# Exploring a minibinder for an ArsR-family regulator

The target is an ArsR-family DNA-binding transcriptional regulator from Thermomonosporaceae.

Target sequence: MTESTTEPAGGPVDAACGPDDGAAECGPAAVQLGPGAREFLKALASEQRQQMLELFAGGIELTVGTVAERLGIAQPTASQQLALLRRVGLLTSRKDGKQVHYRIDATAVERSLSELQNYLRTCCPPERR

Starting binder: SSSLKELFKLVVKLAKETDSKNQKKFIKIAESLAKLAKIMGKSDSKEMEEILKDFKKLKKKIS

Modelled complex:
Amino acid sequence: MTESTTEPAGGPVDAACGPDDGAAECGPAAVQLGPGAREFLKALASEQRQQMLELFAGGIELTVGTVAERLGIAQPTASQQLALLRRVGLLTSRKDGKQVHYRIDATAVERSLSELQNYLRTCCPPERR
Amino acid sequence: SSSLKELFKLVVKLAKETDSKNQKKFIKIAESLAKLAKIMGKSDSKEMEEILKDFKKLKKKIS
């Protein structure tokens, strides 16, 4: 007694289009989500990093020490997390003497959002009508 | 208009059109974009309010 297994010839079964991993090329133009936009999306989806980002609402600048205090975490931990958010294009920083101030990087955010939009339109086109 | 609004609109539309397996992923992304819009002060436009209303209706139907 052997039940027939329905296996697609020559290829994997297509899952519905998802926003997860854009490393593979897709669509007729071989569109690929750039590594910066991919990391931006991963960071934005993290609840812990969303809580940190909320501190910067209104476009304010905060130091590492203030972020650590408001979140109740050690300064080295806050420094590491803030540097990650800067690397992925959510925050930017500037030196003011001995201190580093962080804020939302609106320009980098817009660039990353445009890349994600282009990727999803190409690889996950919405149904028309 | 801004890339944030356009992406949020696209993700909400995709969440409505996809199967249940990917729907939760798109909803999670939409929730993150809504929070980002609030953080950046971009949630006040009439278009954004309409998209947020549609998103809330979608979440109610799924829960």

All structures and outcomes here are computed, not measured.

## 1. L7V and T18A

In the binder's first helix, L7 rests against target L113, L116 and Q117, while loop residue T18 grazes target C17. What happens when both shrink?

Prediction: The modelled interface improves, and both replacements carry forward. V7 keeps the same partners and A18 has no stable contact, so the contacts leave the gain unexplained.

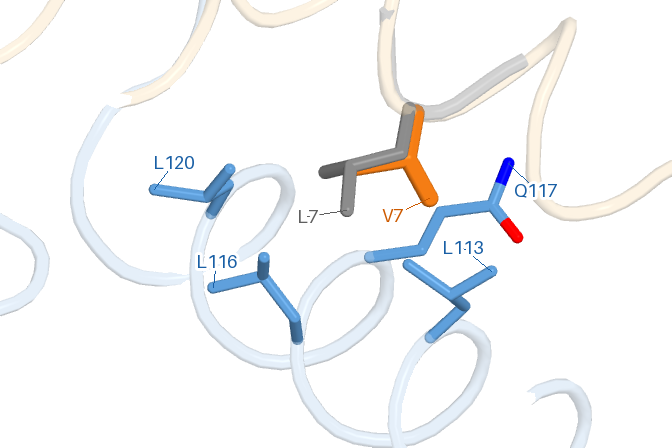
L7V near target L113, L116, Q117 and L120, with the old side chain gray, the new orange and target residues blue. The close-ups each come from a single predicted structure, whose polar contacts are dashed; the text counts only contacts that most of the models share.

## 2. F26Q and S32K

In the binder's second helix, F26 touches target C17 and P19, and S32 meets target L44. Can glutamine and lysine serve here?

Prediction: A large predicted loss follows, with no reliable placement of the binder. Lost aromatic packing or a charge beside leucine could be responsible.

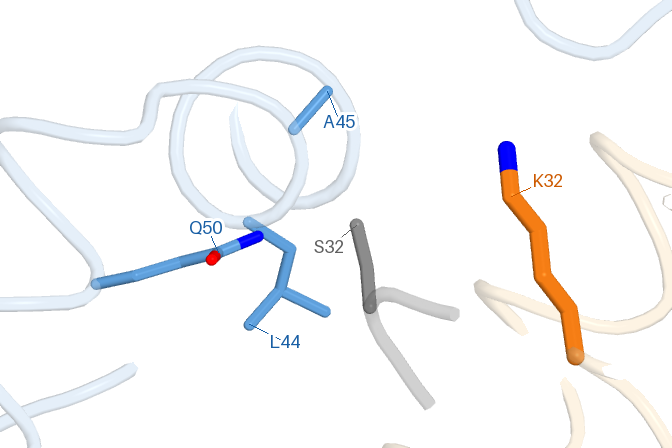
S32K overlaid on the earlier pose, near target L44, A45 and Q50.

## 3. S32R and L36K

Binder S32 and L36 both lie against target L44. How do two positive side chains fare?

Prediction: The modelled interface deteriorates sharply, and the binder's position is uncertain. This hydrophobic patch probably accommodates long, charged residues poorly.

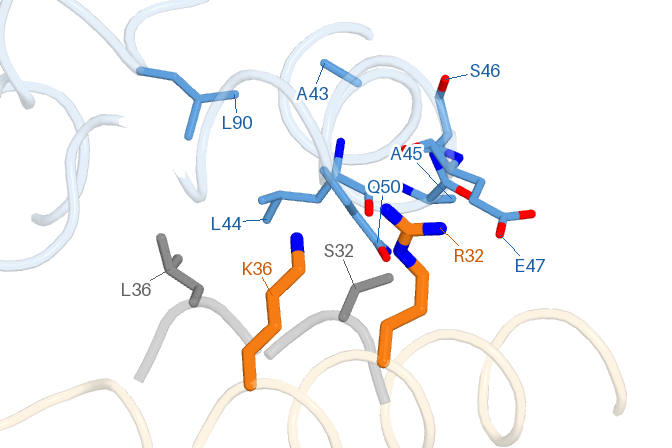
L36K and S32R overlaid on the earlier pose, near target L44, Q50 and L90.

## 4. S2Y and I39M

Binder S2 brushes target E110, while I39 sits against target L53, E54 and A57. What do tyrosine and methionine change?

Prediction: This variant comes out far behind in the prediction. Y2 finds no lasting partner, while M39 keeps isoleucine's neighbours and adds a backbone hydrogen bond to target G58. These contacts do not explain the drop.

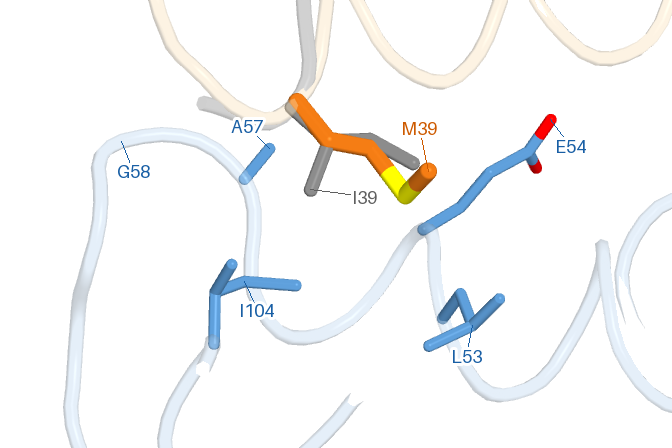
I39M near target L53, E54, A57 and G58.

## 5. N22M and L36D

Binder N22 hydrogen-bonds to the backbone of target C17, and L36 touches target L44. What if the polar site turns hydrophobic and the hydrophobic site acidic?

Prediction: The predicted loss is large, and no dependable arrangement emerges. Burying aspartate is probably costly, and methionine's side chain cannot replace asparagine's hydrogen bond.

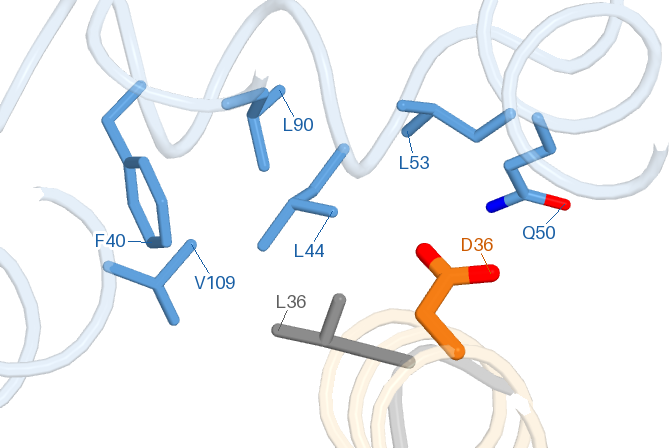
L36D overlaid on the earlier pose, near target F40, L44 and V109.

## 6. L4N and I29F

Binder L4 contacts target L113, and I29 contacts target P19. Do an amide and an aromatic ring suit these sites?

Prediction: The modelled interface deteriorates. N4 still meets target L113 and F29 reaches target L41, but binder V7 loses target L116. Asparagine may match leucine poorly, or the ring may disturb nearby packing.

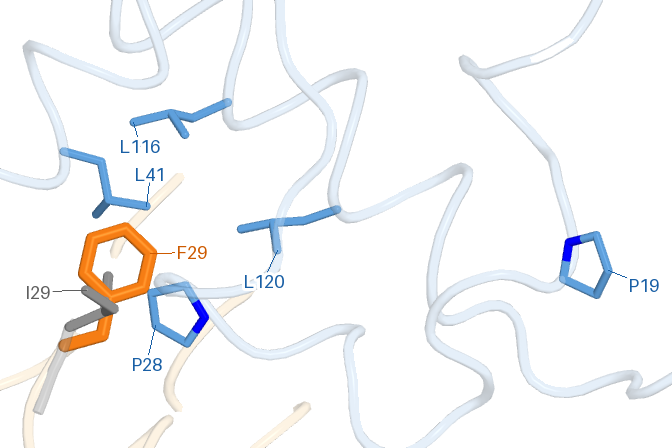
I29F near target P19, L41 and L116.

## 7. S3R and E17R

At opposite ends of the binder's first helix, S3 hydrogen-bonds to target E110 and S114, and E17 skims target P126 and E127. What does arginine do at both?

Prediction: The pair brings a predicted gain and joins the best design so far. R3 forms a salt bridge with target E110, lies along L113, and hydrogen-bonds to S114 and Q117. Binder R17 bonds to the target backbone at C124 and P125. Arginine's reach and charge plausibly help at either site.

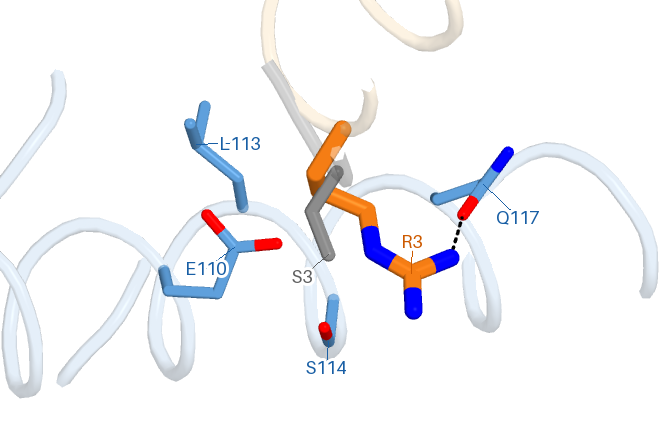
S3R near target E110, L113, S114 and Q117.

## 8. L14N and K35A

Binder L14 nestles against target L120 and C124, while K35 touches target Q50 and forms a salt bridge with E54. What follows with asparagine and alanine?

Prediction: The modelled interface is essentially unchanged, and the variant is not adopted. N14 makes only glancing contacts, and A35 keeps just target Q50. Binder L36 gains target F40, V109 and L113, which may compensate.

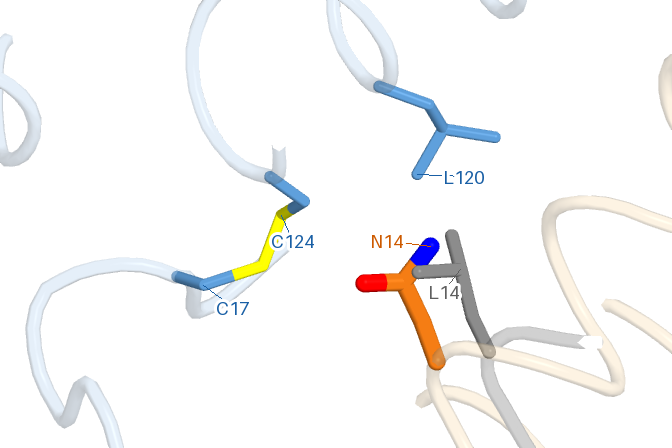
L14N near target C17, L120 and C124.

## 9. L14N and S32P

Binder L14 contacts target L120 and C124, and S32 contacts target L44. How does the same asparagine fare alongside proline?

Prediction: This pairing comes out behind in the prediction. N14 again makes little contact, while P32 retains target L44. Since L14N is tolerated in variant 8, helix strain from proline is the likelier cause.

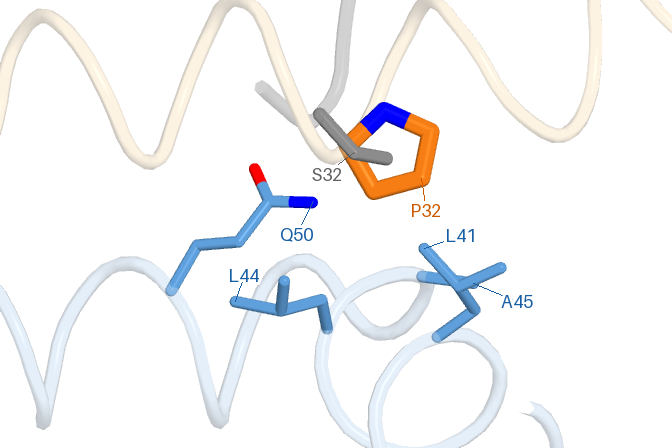
S32P near target L41, L44, A45 and Q50.

## 10. V11A and K35A

Binder V11 just reaches target L120, and K35 engages target Q50 and E54. What if both become alanine?

Prediction: The modelled interface improves, and both replacements stay. A11 still grazes target L120, A35 gives up the salt bridge, and the binder shifts. Its K13 now hydrogen-bonds to the backbone of target C17, L14 reaches target C123, and R17 pairs with target D20. Smaller side chains may permit this repositioning, though K35A brings no net gain in variant 8.

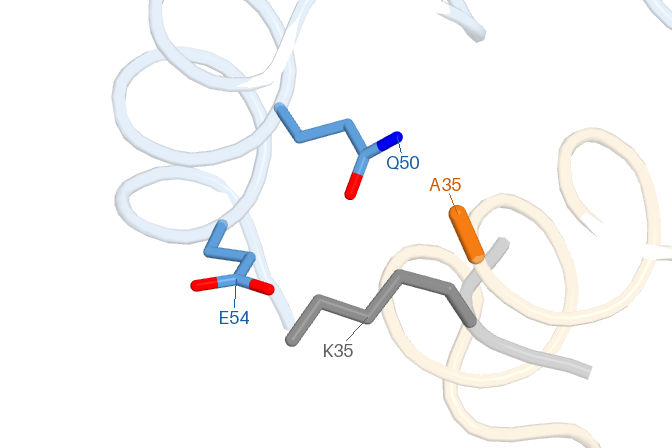
K35A near target Q50 and E54.

## 11. L14E and I29A

Binder L14 now sits among target L120, C123 and C124, and I29 touches target L116. Can glutamate and alanine stand in?

Prediction: The result is a predicted loss. The binder moves, E14 keeps only target C124, and A29 meets target P19 and L41. Reduced hydrophobic coverage of the target helix is a plausible cause.

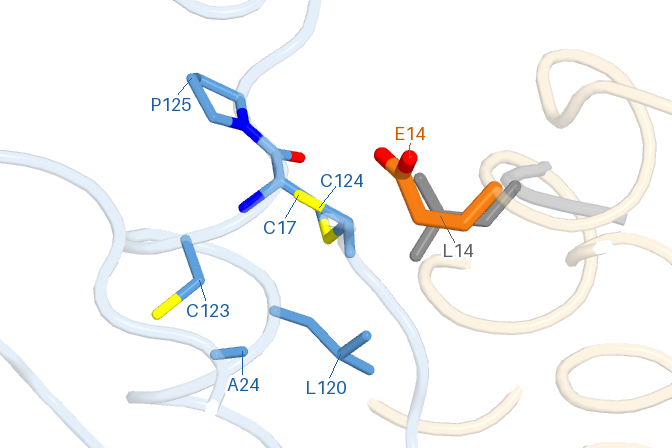
L14E near target L120, C123 and C124.

## 12. R3H and K38D

Binder R3 and K38 form salt bridges with target E110 and E54, respectively. What happens with histidine and aspartate?

Prediction: The variant falls behind in the prediction. H3 hydrogen-bonds to target E110, but D38 has no consistent partner. Losing both salt bridges probably contributes.

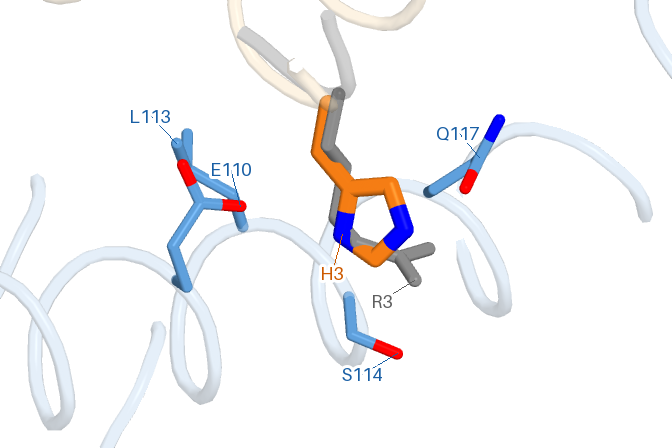
R3H near target E110, L113, S114 and Q117.

## 13. R17M and N22D

Binder R17 pairs with target D20 and shares a backbone hydrogen bond with A24. Binder N22 brushes target A24 and E25. Does this target loop accept methionine and aspartate?

Prediction: The modelled interface deteriorates. M17 rests on target C17, and D22 makes only light contact. Removing a positive charge and adding a negative one likely suits this acidic loop poorly.

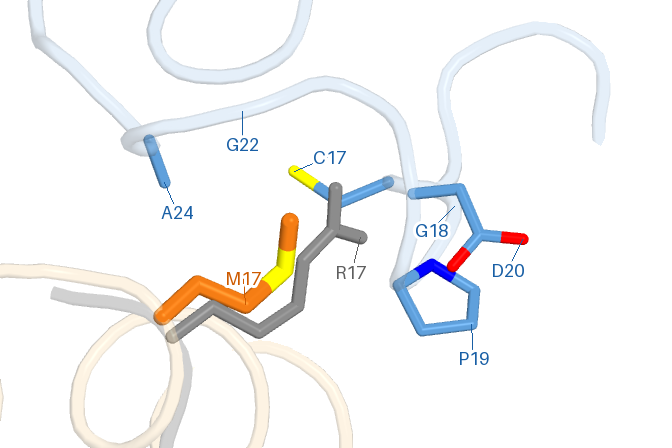
R17M near target C17, D20 and A24.

## 14. V7S and M40Y

Binder V7 lies against target L116 and Q117, and M40 against target V109. What comes of shrinking one and enlarging the other?

Prediction: Together they give a predicted loss. Y40 retains target V109, but S7 scarcely reaches the target helix, and binder R17 loses its salt bridge. Thinner packing at position 7 may matter, though tyrosine could also contribute.

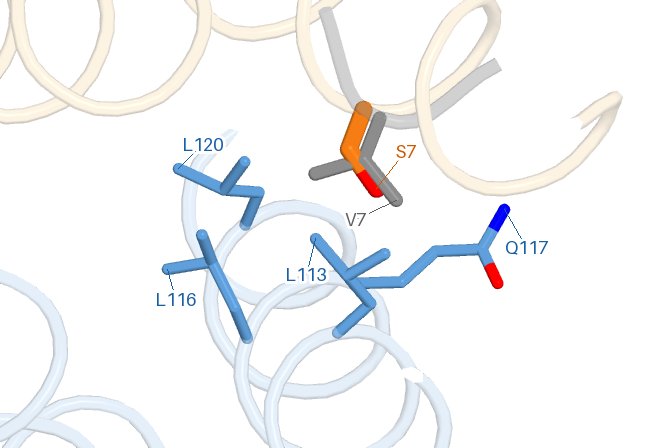
V7S near target L113, L116, Q117 and L120.

## 15. S1A and A11L

The binder's terminal S1 has no regular partner, and A11 lightly touches target L120. What does extra hydrophobic surface do?

Prediction: The modelled interface deteriorates greatly. A1 stays free and L11 presses against target L120, but the binder shifts, losing contacts gained in variant 10. This suggests that the pose depends on a small residue at position 11.

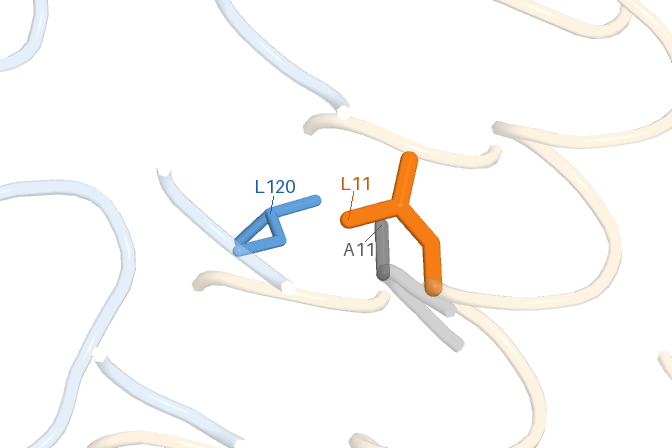
A11L beside target L120.

## 16. R3T and R17Y

Binder R3 and R17 pair with target E110 and D20, respectively. Can neutral, hydroxyl-bearing residues take over?

Prediction: They come out behind in the prediction. T3 hydrogen-bonds to target E110, and Y17 leans on target P19. As in variants 12 and 13, lost charge pairing is a likely reason.

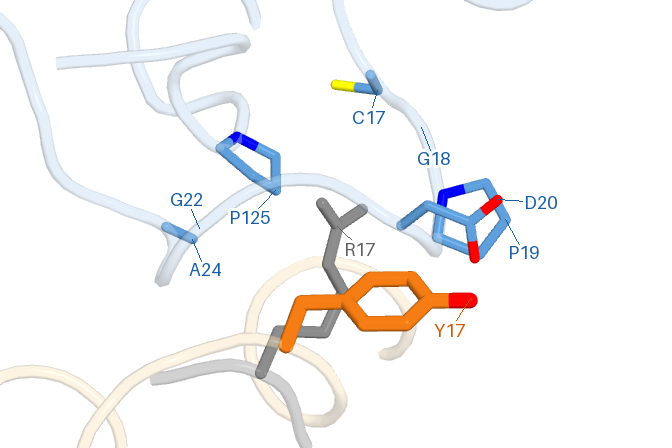
R17Y near target P19, D20 and A24.

## 17. L10M and D19I

Binder L10 touches target L120 and R121, while loop residue D19 lies near the like charge of target E25. How do methionine and isoleucine compare?

Prediction: The modelled interface holds about level, and neither replacement is kept. M10 preserves the packing, and I19 has no stable contact. Any relief from repulsion may be offset by binder K13 and R17 losing their bonds to target C17 and D20.

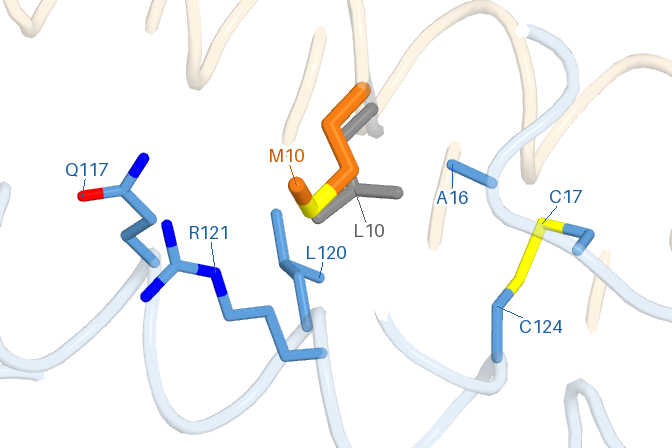
L10M near target Q117, L120 and R121.

## 18. F26S and L36F

Binder F26 contacts target C26, L120 and C123, while L36 fits among target F40, L44, V109 and L113. What if one site loses a ring and the other gains one?

Prediction: A large predicted loss results. The binder shifts, S26 has no steady partner, and F36 meets target L44, L90 and V109. A gap at position 26 or crowding at 36 could explain it.

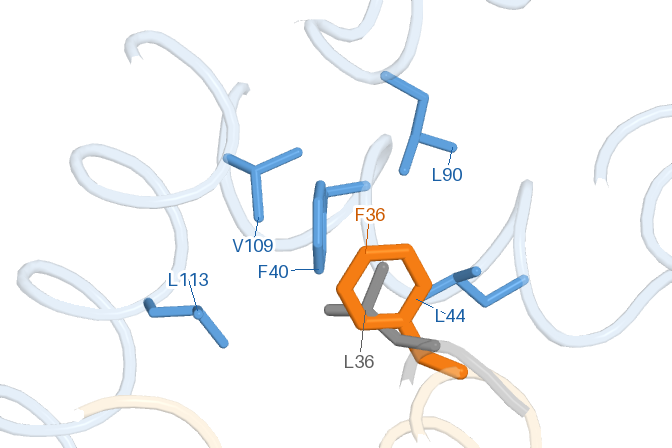
L36F near target F40, L44, L90, V109 and L113.

## What this target wants from a binder

The best design overall is variant 10, carrying S3R, L7V, V11A, E17R, T18A and K35A. It comes out far ahead of the start in the prediction, with a confidently modelled interface.

Final binder: SSRLKEVFKLAVKLAKRADSKNQKKFIKIAESLAALAKIMGKSDSKEMEEILKDFKKLKKKIS

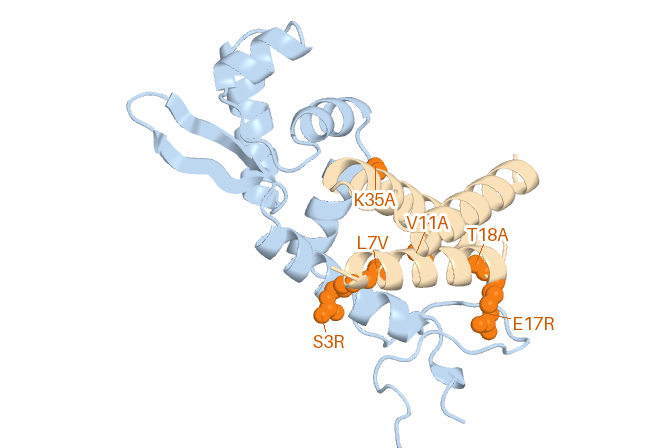
The final complex, with the target pale blue, the binder pale orange and side chains that differ from the start as orange spheres.

The predictions favor a hydrophobic face spanning both binder helices. L4, V7, L10, L14, F26, I29 and L33 cover the target helix from L113 to C124. Binder L36, I39 and M40 extend this face over target F40, L44, L53 and V109.

Around that face, they favor positive side chains at binder positions 3, 17 and 38, opposite target E110, D20 and E54. A small residue appears preferable at binder position 11, and alanine suffices at 35.

Because replacements come in pairs, individual preferences remain inferences. The predictions argue against charge at binder positions 32 and 36, proline at 32, bulk at 11, and polar substitutes for the ring at 26.